# Tuning a minibinder against a blue copper domain

The target was a blue (type 1) copper domain-containing protein from a Bacteroidota bacterium.

Target sequence: MMKYFSHLILLSATAALLLTTGCGDGIKTVDKIVIRPVGNTLKFETEEFTVRAGHTITAIMDNTATNPALLHNVVMCNPKSNINQLGLAAVKAGEENGYIPDDERIKFVLPLAKPGKKTKIQFVAPPPGDYPFFCSYPGHFGLMKGVMHSVE

Starting minibinder: SNYRYYEKEDDDDDEPVYYYRRRPFKPGRYTRRALRMMIEQLREMIEEGADDEDILEFAAQILEMRDEIRRQ

A model of the two together, with the target as the first chain:
């Protein structure tokens, strides 16, 4: 009787181990990301996330703000880019250019979403590195920032 | 790899899908409205307890923007 009870416990432990080893290299990555403001604040709900280089990523700007003045986009740029410099350039580019500067450091853009609206893009995750992102709407880039980590 | 801004608007109930592609760029200008928005952001940084170095850096950017508006 006790012999068979011990085998049952081992099976349960093996199942638990299999669940934990099913996470690959232990790095949590996504192929889909939803980026939201925290209410009517100038803060992203998600300030960092990780993707696998070469994977196709679906990214959504889900503007859940209710204040009609709070439009949001997401501008992602090359590692070590100066966000303040790019943010000021975006303000100069203005509404006609969607607040996107003409700069080769810009990698992808989720277009402006009005409060209660969404915008969505797909892109191939860039080579390994840390890619800053920010909202380039005037007055937002100082506080609305994050980083996309791309890994092997 | 170079990413380009793509824009596609979808009127269906499905979520719109946009691809990044570079549009023809038209050089812009700072506006007084944008300057006021930047000043309001500085107030929020102060209220949220940003350190003095960050506040001073941002204020310097506002002053540079104001000076450029004068030259436009």
């Amino acid at each position: 009787m006790m012999k068979y009870f011990s085998h049952l416990i081992l099976l349960s432990a093996t199942a638990a181990l299999l669940l934990t080893t099913g996470c690959g290299d232990g790095i949590k990555t996504v192929d889909k990301i939803v980026i939201r403001p925290v209410g009517n604040t100038l803060k992203f709900e998600t300030e960092e996330f990780t993707v696998r280089a070469g994977h196709t990523i679906t990214a959504i700007m889900d503007n859940t703000a209710t204040n009609p003045a709070l439009l949001h986009n997401v501008v992602m740029c090359n590692p070590k880019s100066n966000i303040n410099q790019l943010g000021l350039a975006a303000v100069k580019a203005g509404e006609e250019n969607g607040y996107i500067p003409d700069d080769e450091r810009i990698k992808f853009v989720l277009p402006l979403a009005k409060p209660g609206k969404k915008t969505k893009i797909q892109f191939v995750a860039p080579p390994p590195g840390d890619y800053p992102f920010f909202c380039s709407y005037p007055g937002h880039f100082g506080l609305m920032k994050g980083v996309m980590h791309s890994v092997e | 790899s170079n990413y380009r801004y793509y824009e596609k608007e979808d009127d269906d109930d499905d979520e719109p899908v946009y691809y990044y592609r570079r549009r023809p760029f038209k050089p812009g200008r700072y506006t007084r409205r944008a300057l006021r928005m930047m000043i309001e952001q500085l107030r929020e940084m102060i209220e949220e307890g940003a350190d003095d170095e960050d506040i001073l850096e941002f204020a310097a950017q506002i002053l540079e923007m104001r000076d450029e508006i004068r030259r436009q």

All structures and effects came from a structure prediction model and its scoring of the interface, without experimental confirmation.

## The binder's long loop and first helix

The first design paired binder mutations F25Y and Q41E, and computed binding stayed about level. In the loop, Y25 lay against target A93, N97, P101 and D102, just as phenylalanine had. In helix 1, E41 kept glutamine's contact with target G139 and added hydrogen bonds to the backbone of H140, G142 and L143. These bonds brought no net gain, so the starting design remained the incumbent, the best so far.

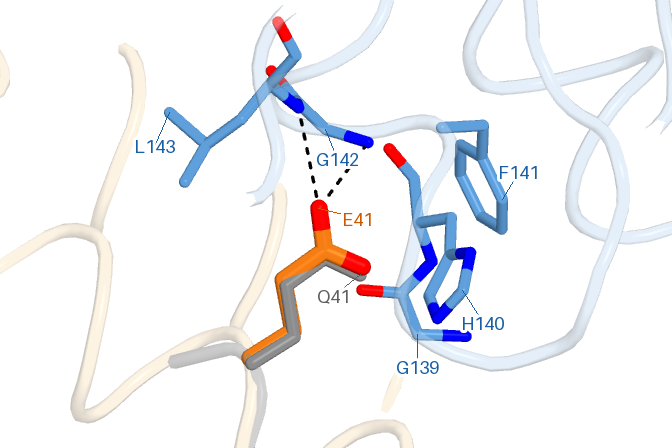
Q41E beside target G139 through L143, with the old side chain gray, the new one orange and target residues blue. Dashes in these pictures mark polar contacts in a single prediction; the discussion ignores those that don't recur across predictions.

The loop mutations P16Q and Y19H were predicted to be tolerated, leaving the incumbent in place. Position 16 only grazed target K120 with either side chain. H19 lost tyrosine's packing and hydrogen bond with target Q122, while binder Y6 gained contact with target P111. The Q122 interaction therefore seemed dispensable or easily offset.

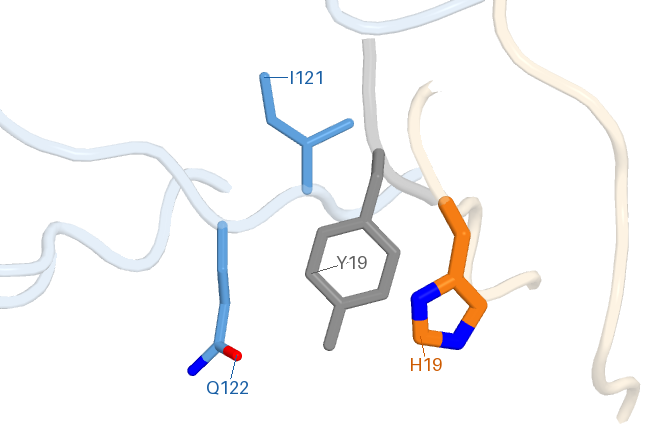
Y19H near target I121 and Q122.

F25L with R29Y, also in the loop, was predicted to be severely damaging and was dropped. F25 had rested on the target patch around A93 and P101, and the backbone of R29 had hydrogen-bonded to that of target K92. The mutant could not be placed reliably on the target, so its contacts offered no explanation, and neither mutation could be blamed alone.

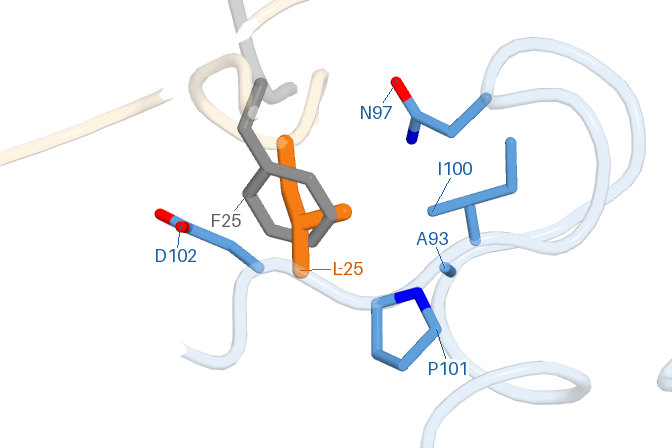
F25L with target A93, N97, I100, P101 and D102.

With Y30D alone, computed binding went down, and tyrosine was retained. This loop residue had packed against target L88, V91 and K92, whereas aspartate found no lasting contact. The binder shifted, losing the backbone bond from its R29 to target K92 and the packing of its M38 on target F141. A short, charged side chain was probably a poor substitute for a ring on this largely nonpolar surface.

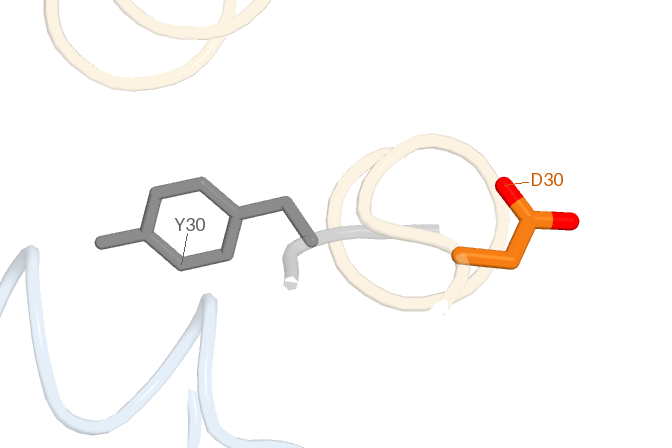
Y30D, with the old binder laid onto the new pose.

P16A was neither superior nor inferior by the score and was not kept. Although the pose moved, alanine brushed target K120 as lightly as proline had, suggesting that the loop did not need proline's rigidity here.

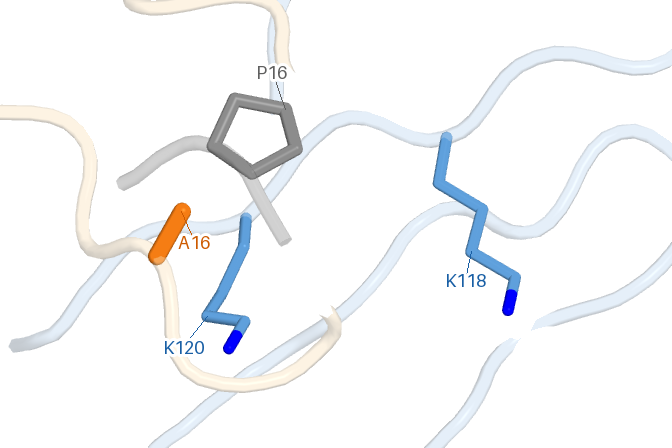
P16A near target K118 and K120.

Combining K26R in the loop with R33L in helix 1 left computed binding about the same, and the incumbent stood. K26 had formed a salt bridge with target E96 and a backbone hydrogen bond to N97; in a shifted pose, R26 held neither. L33 packed against target L42, whereas R33 had only skimmed target Y99 and Y137. The new hydrophobic contact may have balanced the polar losses.

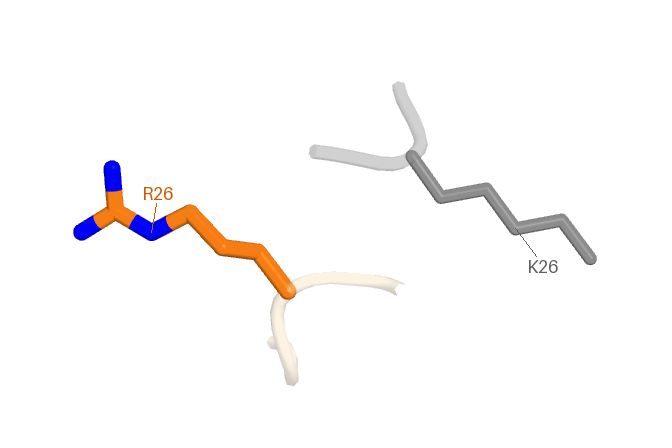
K26R, with the old binder superimposed on the new pose.

## The second helix and target L88

Q61S, in helix 2, was predicted to improve binding, and this design became the incumbent. Glutamine had touched target N84 and L88, while serine touched only L88. Elsewhere, binder Y30 gained a hydrogen bond to the target's L88 backbone, and binder M45 and F58 reached target G142 and G139, respectively. Removing glutamine may have let the surrounding interface settle more favorably.

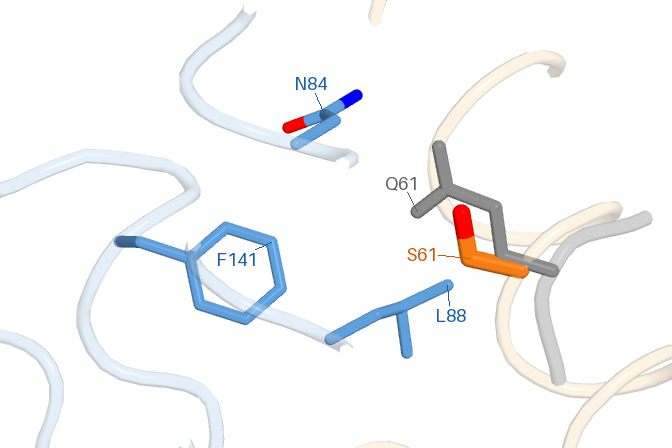
Q61S beside target N84, L88 and F141.

## Along the loop

On the new S61 background, P16E was predicted to be tolerated but was not adopted. Position 16 traded a glancing contact with target K120 for one with Q122, again appearing peripheral. Binder V17 and F58 lost their contacts with target K120 and G139 at no evident cost.

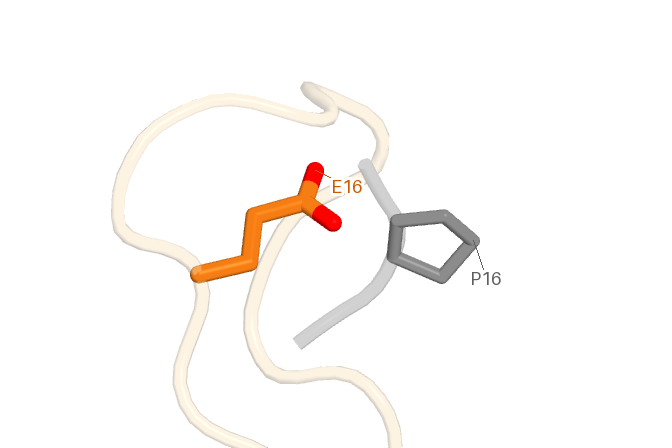
P16E, with the old binder overlaid on the new pose.

Together, E15A and G28V were predicted to destabilize the complex greatly, and both were discarded. A15 gave up glutamate's contact with target K118. V28 pressed against target K92 and A93, which glycine had scarcely reached, and neighboring binder R29 lost its backbone bond to K92. Glycine permits backbone shapes that branched valine disfavors, so a distorted loop was plausible, although E15A could have contributed.

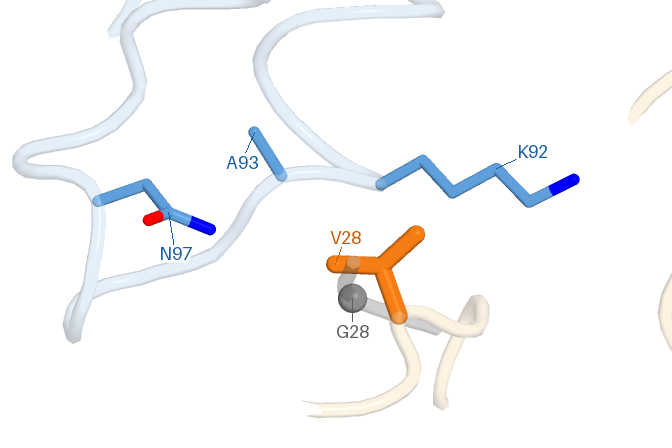
G28V beside target K92, A93 and N97.

A design carrying F25Y and the helix 1 mutation E44F was about equal by the score and did not replace the incumbent. Y25 again preserved the contacts of phenylalanine. F44 packed against target L42 and L143, where glutamate had made no steady contact, while binder V17 let go of target K120. Covering more hydrophobic surface did not guarantee a gain.

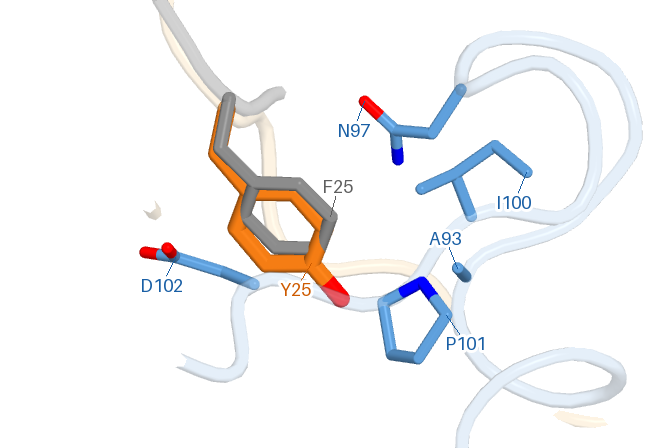
F25Y with target A93, N97, I100, P101 and D102.

R22M made little difference to computed binding and was set aside. R22 had formed a salt bridge with target D102 in the starting design, but this was already absent in the incumbent, and methionine found no partner either.

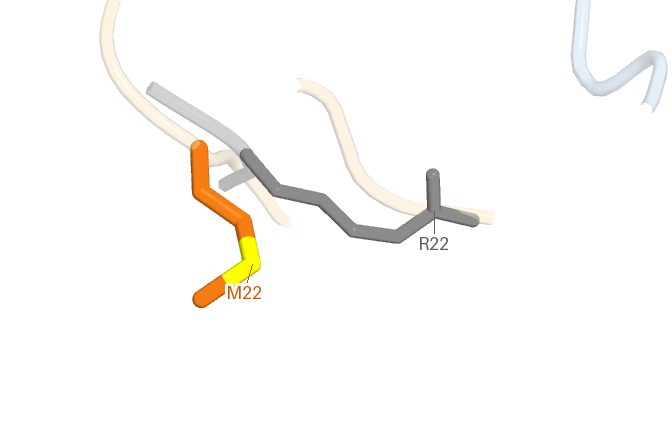
R22M, with the old binder laid onto the new pose.

R22N with F25L was predicted to impair binding, so neither was carried forward. Position 22 still had no persistent contact. L25 kept only target N97, losing A93, P101 and D102. Because methionine had been tolerated at 22, the likelier cause was leucine's failure to span a patch suited to a flat aromatic ring, though F25L was never tested alone.

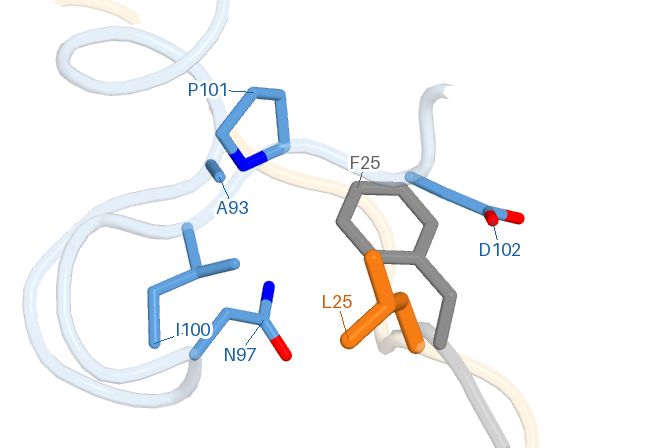
F25L near target A93, N97, I100, P101 and D102.

## The helices and the loop before them

Y18A in the loop and Q41E in helix 1 were jointly predicted to be advantageous, and both joined S61 in the incumbent. A18 lost the backbone hydrogen bond that Y18 had made with target K120. E41 extended its packing beyond target G139 to G142 and L143 and hydrogen-bonded to the L143 backbone, while binder E57 gained a bond to target N82. Carboxylates are good partners for backbone NH groups, which may have helped. However, Q41E had brought no gain alongside F25Y, so the credit belonged to the pair in this background.

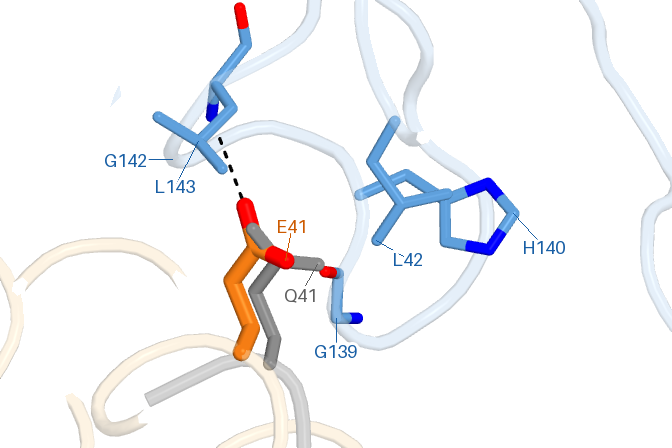
Q41E with target L42, G139, H140, G142 and L143.

The loop mutation E9Q was predicted to be neutral and was not retained. Neither side chain engaged the target steadily, so removing the charge probably mattered little to the interface.

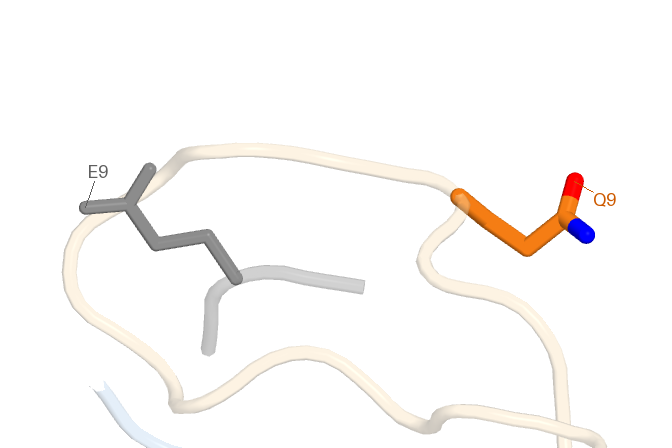
E9Q, with the old binder superimposed on the new pose.

With E48R in helix 1 and S61L in helix 2, computed binding went up, and both entered the incumbent. E48 had hardly reached target L143; the longer R48 packed against it and hydrogen-bonded to the backbone of target L42. L61 contacted target N84 and F141 as well as L88, and binder E41 gained a bond to the target's H140 backbone, although binder Y30 lost its bond to L88. Leucine plausibly suited this nonpolar site. Since serine and leucine each appeared in a superior design, small size alone seemed an unlikely rule for position 61, but leucine's share could not be separated from arginine's.

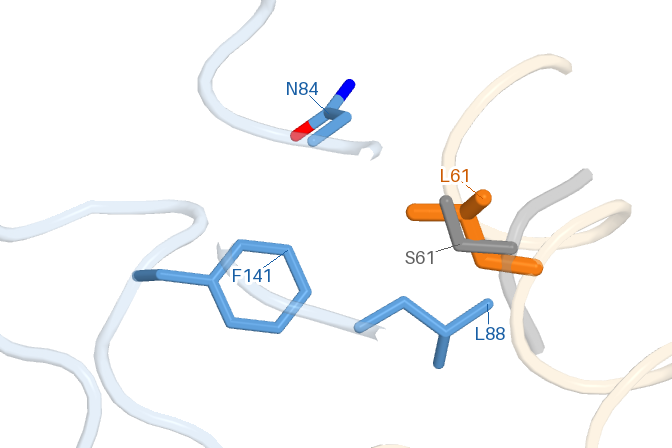
S61L beside target N84, L88 and F141.

G28Y in the loop and E44Y in helix 1 gave a design far inferior by the score, which was rejected. Y28 packed against target K92, A93 and P101 and bonded to the D102 backbone. Y44 kept the contacts that E44 by then made with target L42 and L143, adding a bond to the L42 backbone. Meanwhile, binder F25 lost target A93, binder A34 lost target P138, and binder E41 lost its bond to target H140. The new rings may have displaced more useful interactions. Suspicion fell mainly on G28Y, since an aromatic residue at 44 had been tolerated earlier, but neither mutation was isolated.

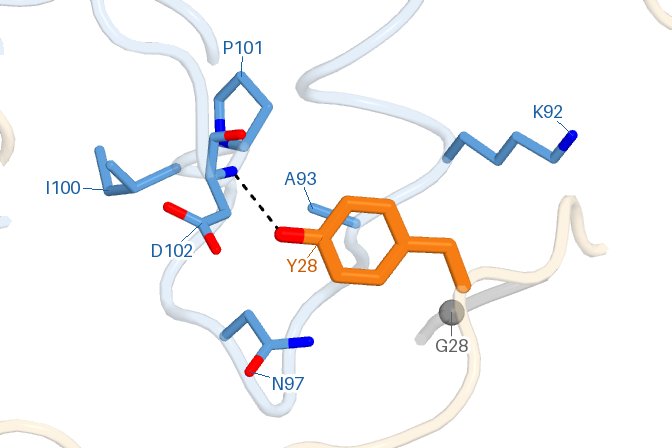
G28Y with target K92, A93, N97, I100, P101 and D102.

## The whole interface

The best design carried Y18A, Q41E, E48R and Q61L, the last reached by way of serine. It was far superior to the start by the score, and its interface was predicted with confidence.

Final sequence: SNYRYYEKEDDDDDEPVAYYRRRPFKPGRYTRRALRMMIEELREMIERGADDEDILEFAALILEMRDEIRRQ

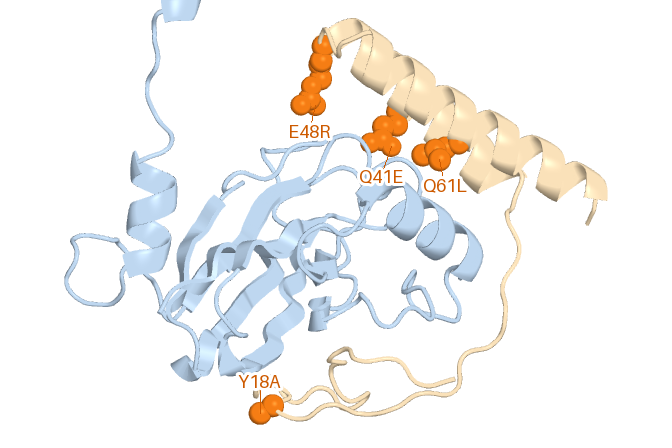
The final complex, with the target pale blue, the binder pale orange and side chains that differ from the start as orange spheres.

In the binder's loop, the predictions favored an aromatic ring at 25 against target A93, N97, P101 and D102, and tyrosine at 30 against target L88, V91 and K92. They also favored keeping glycine at 28, beside the backbone bond from binder R29 to target K92.

On the helices, the preferred combination placed glutamate at 41 against the backbone of target H140, G142 and L143, arginine at 48 by target L42 and L143, and leucine at 61 against target L88 and F141. Each of these arrived with a second mutation, so its individual worth remained uncertain.

Binder positions 9, 16 and 22 were indifferent to the single mutations tried. The choices to avoid were aspartate at 30 and, on the evidence of paired mutations, leucine at 25 or a bulky residue at 28, even where it added contacts.